# A nanobody against a YdhG-like protein

The target is a YdhG-like domain-containing protein from Agromyces. The site the nanobody covers combines several strands, the loops around them and part of a helix near the N-terminus.

Target sequence: MNAKPTTVDEYLATFDGEAAERLAAVRATIREVLPYGEEKLRYDIPAISIRGRYWLHFAGWKQHIGLYPVPHTEGELEERIAPWRAAKDTVNLPYSKPLPLDLVRDIARLALELHGGDA

Starting nanobody: QLQLQESGPGLVKPSETLSLTCTVSGGSVTAGDRAWGWIRQPPGKGLEWIGHILVGEFTIYNPSLENRVTISVDTSKNQFSLKLSSVTAADTAVYYCARDLHFGGGGLWFDVRGQGTLVTVSS

Structure prediction before any mutation:
């Protein structure tokens, strides 16, 4: 497939099987937390905005789903995130492990807390 | 017209760090919402994604390489770079820099790529 997707729906439609199911679940979970956020492709991957200024990105790869950025935080939430951390401020959710949707939800809530109410 | 040119040593000793620079001309490395990155092609094999940088945002790496790879940008020189540490013969490949490099459901994509530079890992 040579045509490049231009919307999040088109991007997700390029996946099949387990990757497609997991991407849809991650998207839905983030949208529950950010129901009014704009959704578009940024850097050719899906993103959902927080107050039009900050963006939580997610993407499907050969063996995992990635979330970007996931800044360091503290306490029990950081202890839950740490096993999934990869390079700086990235989280990888391998297809080989159960998809931790509660963690995805709490990561989206963290992003909203850090960027959504402060002006 | 946008052009990308790789530069760096063509021979690297085992256990050392492979270091390459991509010089961008005819455009800016900070041009909005562009991803810049590196791919390689080992002899007789297909293209392998290494990683890419979303300037000012974050960097995404191939998980198989992430412990050894760093991609960075020097906006003052309009360049971005690759460092791959602790190399072995398996890292011998033609290395390319690229713009709008991404890995989606349909595979690896890019719209502009450099000519490529062979890096051989050998004593």

Residues are numbered sequentially along each chain, without an antibody numbering scheme. All structures and binding effects described here are computed, not measured.

In the starting model, the binder's CDR2 lies across target R42, Y43, H57, W61, Y68, P69 and A87, while CDR3 reaches target N2, K4, D44 and W61. Each mutant is made from the best design so far, the incumbent, and compared with it.

## CDR3 and the region around target Y43

The first mutant combines L101S and H102M in CDR3. Binder L101 has no consistent contact with the target, while H102 rests against target K4 and D44. The pair is predicted to bind worse and is set aside. The mutant cannot be placed reliably on the target, so its contacts are unknown, and neither mutation can be blamed alone.

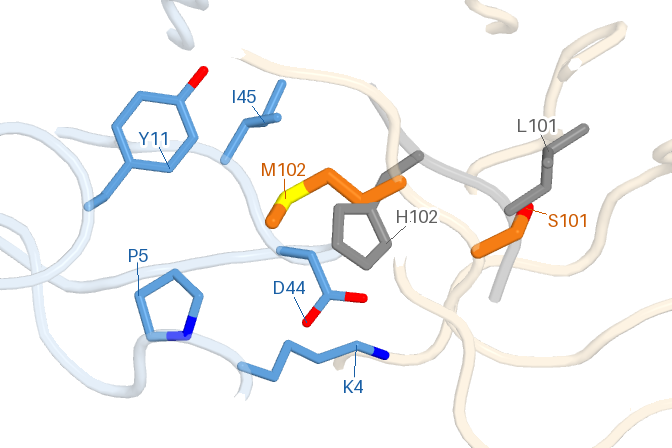
L101S and H102M near target K4 and D44, with old side chains in gray, new ones in orange and target residues in blue. Dashes in these pictures mark polar contacts in a single prediction; the discussion ignores those that don't recur across predictions.

L54W enlarges a CDR2 leucine that lies against target Y43. Predicted binding is worse, and the leucine stays. The tryptophan still meets Y43, but the salt bridge between binder E57 and target R42 disappears. The bulkier ring may shift the loop enough to separate those charges.

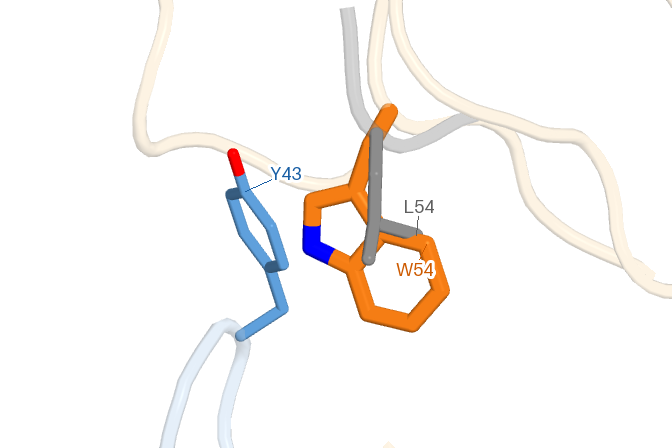
L54W beside target Y43.

G105D puts an acid in place of a CDR3 glycine that grazes target T14 and F15. This mutant is predicted to bind about as well as the incumbent and is not kept. D105 contacts F15 and forms hydrogen bonds with the backbone of target T14 and D16, but it also sits near the negative charge of D16. Repulsion may cancel the gains.

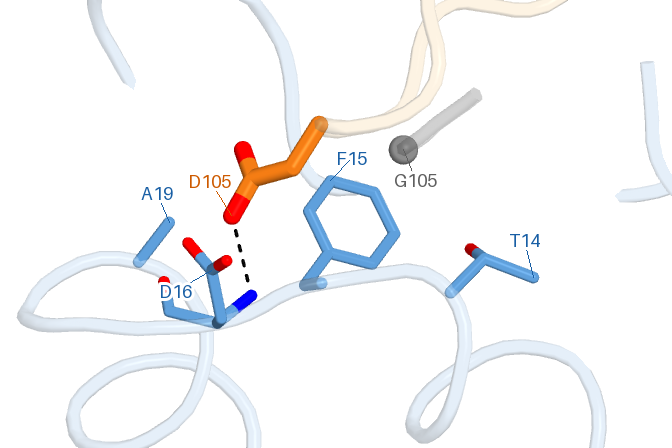
G105D with target T14, F15 and D16.

In CDR1, D33R reverses the charge of a residue in light contact with target R42 and Y43. Predicted binding is essentially unchanged, so D33 remains. The arginine lies against Y43 but brings a positive charge close to R42, plausibly trading better packing for poorer electrostatics.

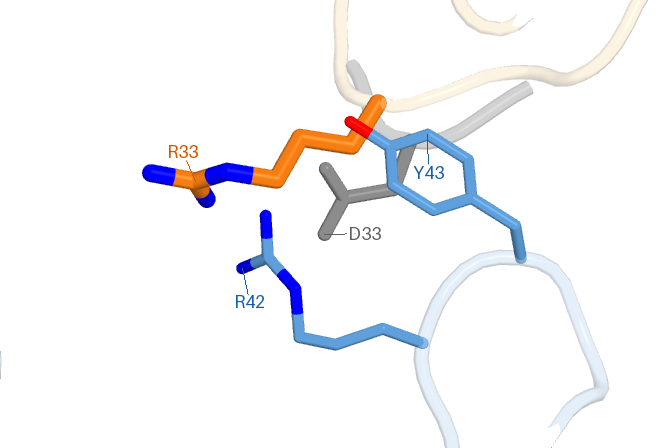
D33R next to target R42 and Y43.

## CDR3 between target W61 and the N-terminus

F103M and G106S alter a binder phenylalanine that rests on target W61 and a glycine that skims target T14. The double mutant is predicted to bind much like the incumbent, which stands. Methionine keeps the W61 contact, serine stays at the fringe of T14, and binder H52 now also meets W61. A flexible hydrophobic side chain seems an adequate substitute for the ring in this setting.

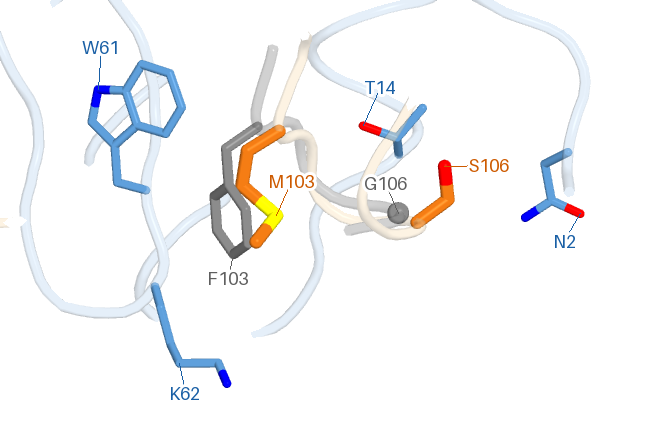
F103M and G106S with target T14, W61 and K62.

H102Y replaces the binder histidine lying against target K4 and D44. The prediction is neither better nor worse, and histidine is retained. Tyrosine keeps D44 and reaches target P5 and Y11 in place of K4, apparently an even exchange.

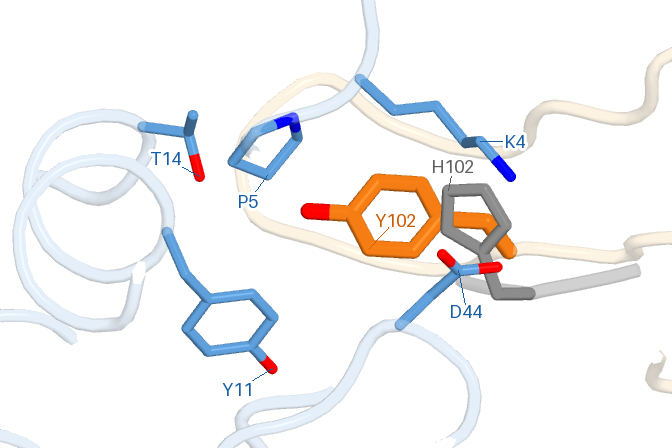
H102Y among target K4, P5, Y11 and D44.

W109H shrinks the CDR3 tryptophan that touches target N2. Predicted binding holds level, leaving the incumbent in place. The histidine has no lasting target contact, while binder G105 gains a backbone hydrogen bond to target T14. Either the N2 contact is worth little or the new bond makes up for it.

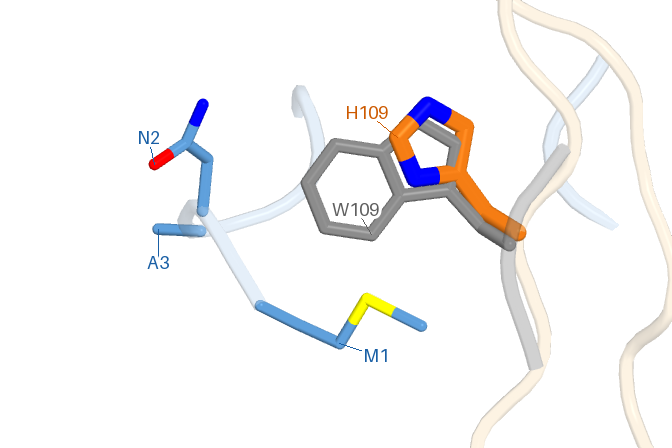
W109H near target M1, N2 and A3.

F103G removes the binder's phenyl ring from target W61 altogether. The mutant is predicted to bind about the same and is not adopted. Glycine only brushes target G60 and W61, but binder H52 comes into contact with W61. Since binder W49 and I60 also cover that tryptophan, the ring may be dispensable in this background.

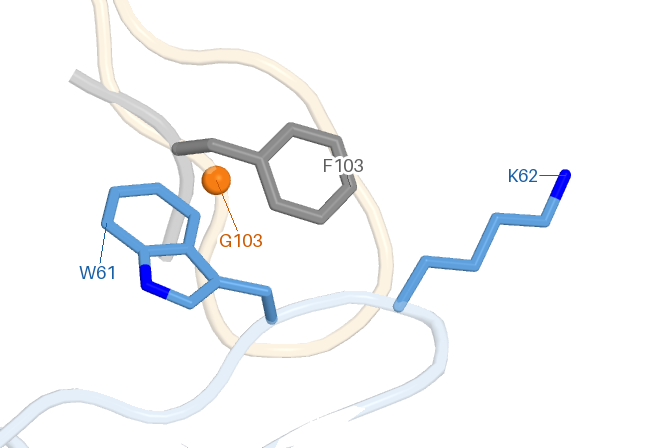
F103G beside target W61 and K62.

## CDR1 and CDR2, from target A87 to Y43

Y61W changes the binder's CDR2 tyrosine that sits against target A87. It is predicted to bind worse, so tyrosine stays. The new tryptophan touches the same alanine, and the contacts do not explain the loss.

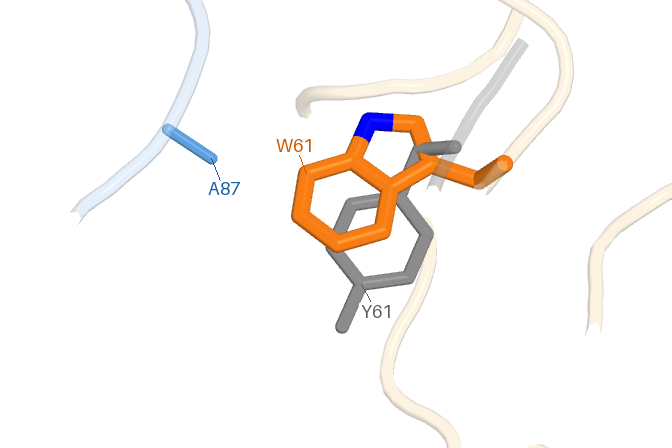
Binder Y61W against target A87.

A35S adds a hydroxyl to a CDR1 alanine at the edge of target Y43. The mutant is predicted to bind better and becomes the incumbent. Serine itself makes no steady target contact, but binder H52 now meets target W61, and binder G105 forms a backbone hydrogen bond to target T14. The effect is probably indirect, perhaps through loop positioning. Each of those contacts has also appeared in neutral mutants, so neither is a sufficient explanation.

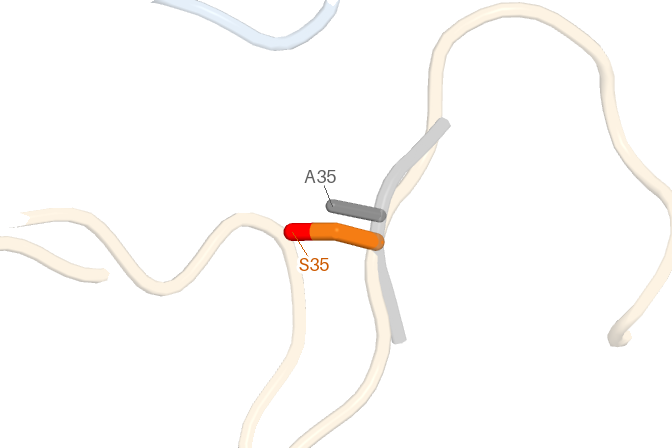
A35S, with no target residue close enough to be drawn.

E57V and F58W change neighbors in CDR2. Binder E57 forms a salt bridge with target R42 and touches Y43, while F58 lies against target H57 and Y68. Predicted binding is far worse, and both mutations are dropped. No dependable bound arrangement emerges. Valine cannot pair with arginine, and tryptophan may crowd the space that phenylalanine fills, but the two effects cannot be separated.

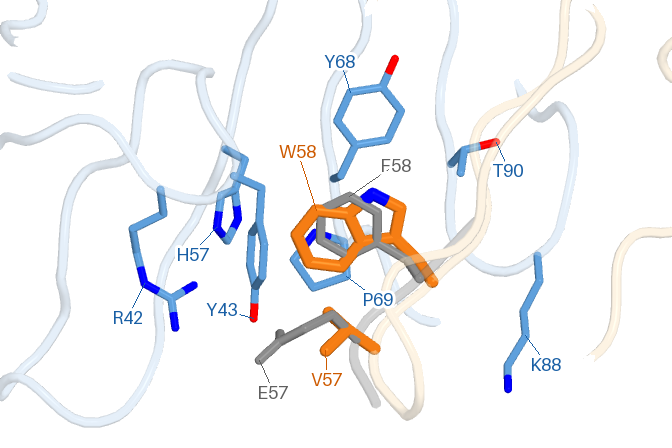
E57V and F58W with target R42, Y43, H57 and Y68.

D33E lengthens by one methylene the CDR1 acid that now only grazes target Y43. This design is predicted to bind better, so D33E joins A35S in the incumbent. Glutamate settles against Y43, although the bond from binder G105 to target T14 is lost. Arginine also reaches Y43 from this position without a net gain, which suggests that extra length helps when the charge suits the neighboring target R42.

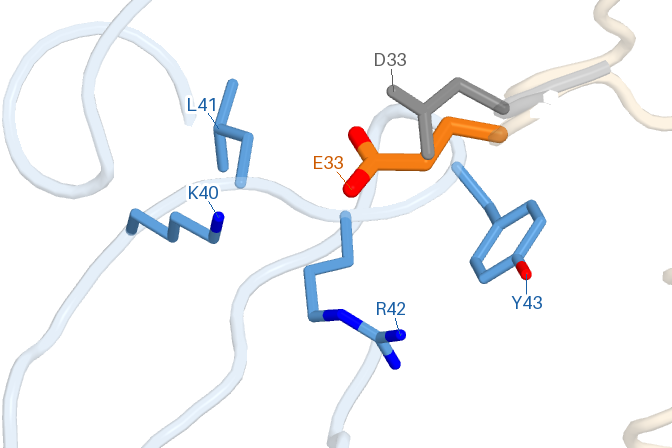
D33E beside target L41, R42 and Y43.

## The surroundings of target W61 and K4

I60N and F103L change binder residues around target W61. I60 also contacts target Y68, and in this incumbent F103 also contacts target F15 and K62. The mutant is predicted to bind far worse and is discarded. Asparagine keeps W61 but loses Y68, leucine makes only glancing contacts, and the salt bridge from binder E57 to target R42 breaks. A polar amide probably suits this aromatic patch poorly, though the leucine may share the cost.

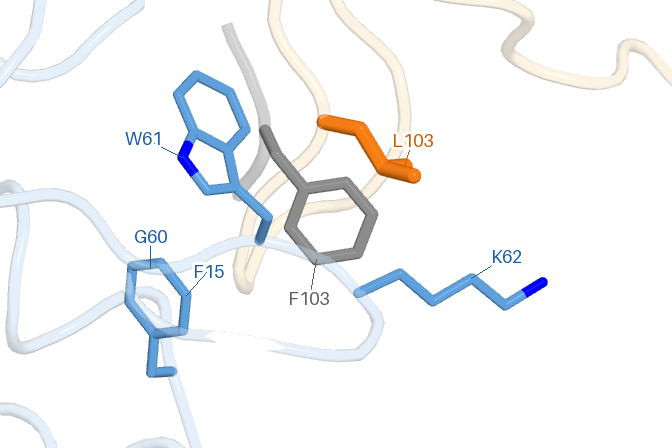
F103L, from the mutant that also carries I60N, with target F15, W61 and K62.

G107N adds a side chain to a CDR3 glycine with no regular target contact. Predicted binding is worse, and glycine stays. Asparagine finds no partner on the target either, so the contacts offer no explanation. The loop may need a backbone shape that glycine adopts more easily.

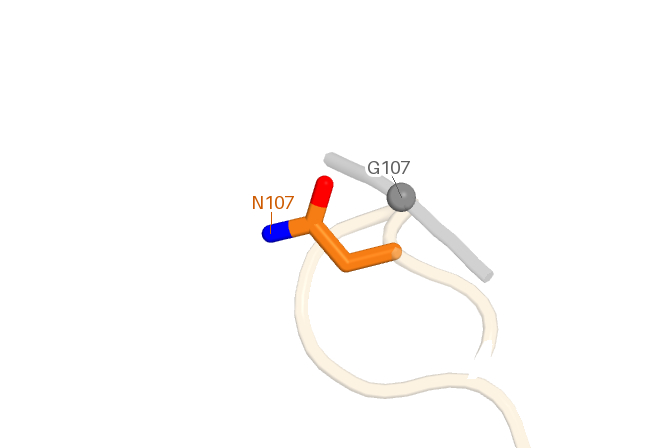
G107N, with no target residue near enough to be shown.

F103L by itself replaces the binder ring lying against target F15, W61 and K62. The single mutant is predicted to bind worse and is not carried forward. Leucine holds only W61, and among other shifts binder D100 loses a salt bridge with target K4. Methionine and glycine are tolerated in the starting design, so the ring may matter more now that its contacts are broader. The loss is milder than with I60N included, which points to a further cost from that mutation.

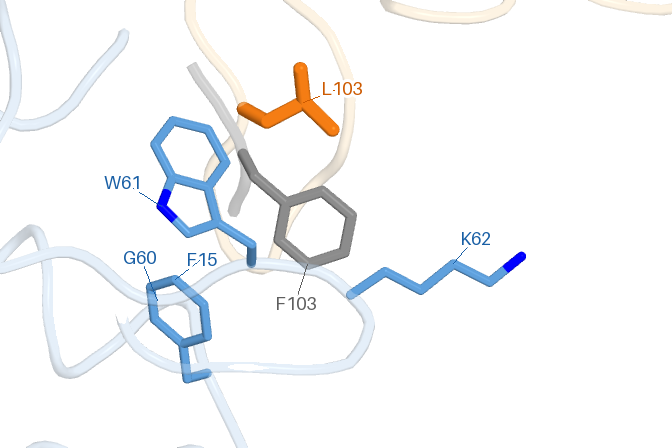
F103L with target F15, G60, W61 and K62.

The next mutant pairs D100V with F103L. Binder D100 forms the salt bridge with target K4 but also lies near the like charge of target D44, while F103 contacts target F15, W61 and K62. Together they are predicted to bind better, and both enter the incumbent.

Valine has no steady target contact, and leucine now lightly touches target N2, K4 and Y11. Binder H102 exchanges target K4 for I45, binder F58 gains target P69, and binder E33 forms a hydrogen bond with the backbone of target Y43. Binder H52 and P63 lose their contacts with target W61 and H64, respectively. Because F103L alone is unfavorable, D100V makes the difference, perhaps by relieving repulsion from D44 and letting CDR3 resettle. Whether it would help without F103L is untested.

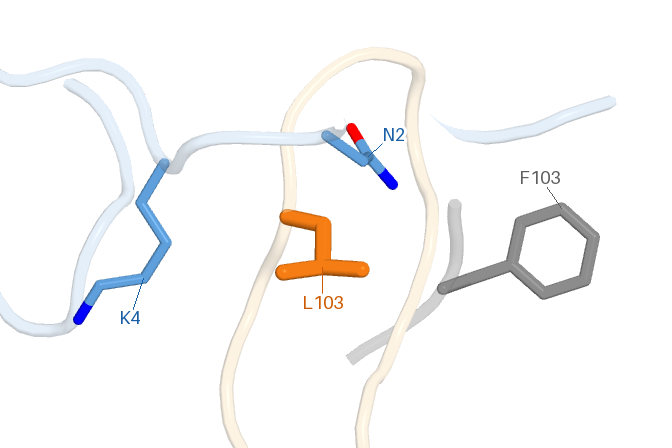
F103L, from the mutant that also carries D100V, near target N2 and K4, with the old binder laid onto the new pose.

R34M and I60V alter a CDR1 arginine that skims target Y43 and the CDR2 isoleucine that contacts target W61 and Y68. The combination is predicted to bind far worse, and the incumbent stands. Both new residues keep the same partners, but binder W49 and L108 come away from target W61. New contacts from binder H52 to W61 and from binder E66 to target N92 apparently do not compensate. The shorter valine may loosen the cluster around W61, though R34M could also be responsible.

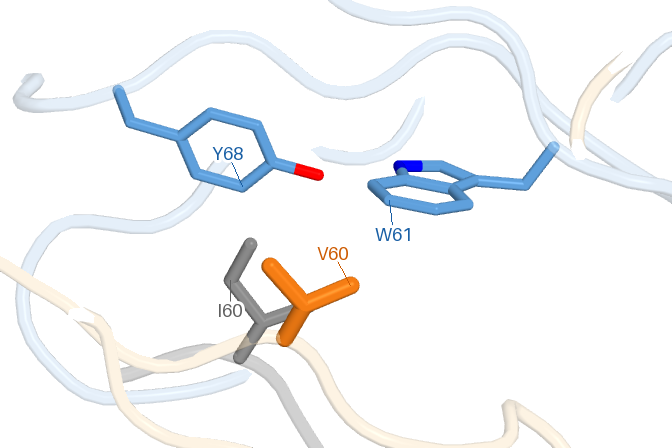
I60V, from the mutant that also carries R34M, with target W61 and Y68.

## The interface as a whole

The best design of the series carries D33E, A35S, D100V and F103L. It is predicted to bind far better than the starting nanobody, and its interface is modelled with confidence.

Final sequence: QLQLQESGPGLVKPSETLSLTCTVSGGSVTAGERSWGWIRQPPGKGLEWIGHILVGEFTIYNPSLENRVTISVDTSKNQFSLKLSSVTAADTAVYYCARVLHLGGGGLWFDVRGQGTLVTVSS

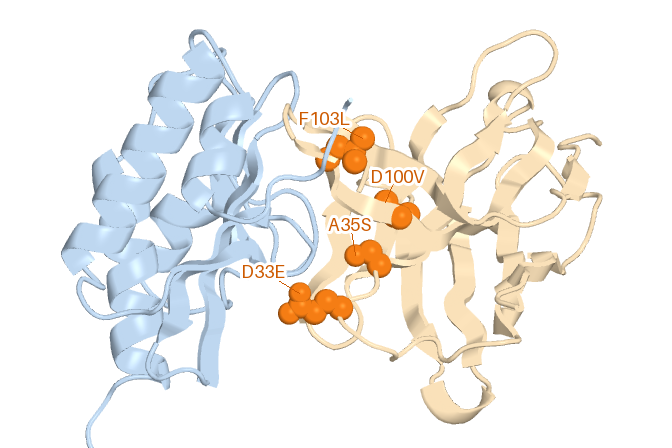
The whole final complex, with the target in pale blue, the binder in pale orange and side chains that differ from the start as orange spheres.

The predictions favor a binder that covers the target's aromatic residues with closely fitted hydrophobic side chains. In the final model, binder W49, I60, H102 and L108 surround target W61, binder F58 and I60 meet target Y68, and binder L54 lies on target Y43. Beside that tyrosine, glutamate is favored at binder positions 33 and 57, both of which form salt bridges with target R42. Binder Y61 rests on target A87, and backbone hydrogen bonds link binder T59 to target T90 and binder G105 to target T14.

Among positions with little direct contact, the predictions favor serine at 35, glycine at 107, and valine at 100 together with leucine at 103. They disfavor tryptophan at 54 or 61, and leucine at 103 while D100 remains. The largest predicted losses come from double mutants that alter E57 and F58 or include a change at I60, so those CDR2 residues are best preserved. Parts of CDR3 are more tolerant, but added contacts bring no predicted gain where they place like charges together, as beside target D16 or, from CDR1, target R42.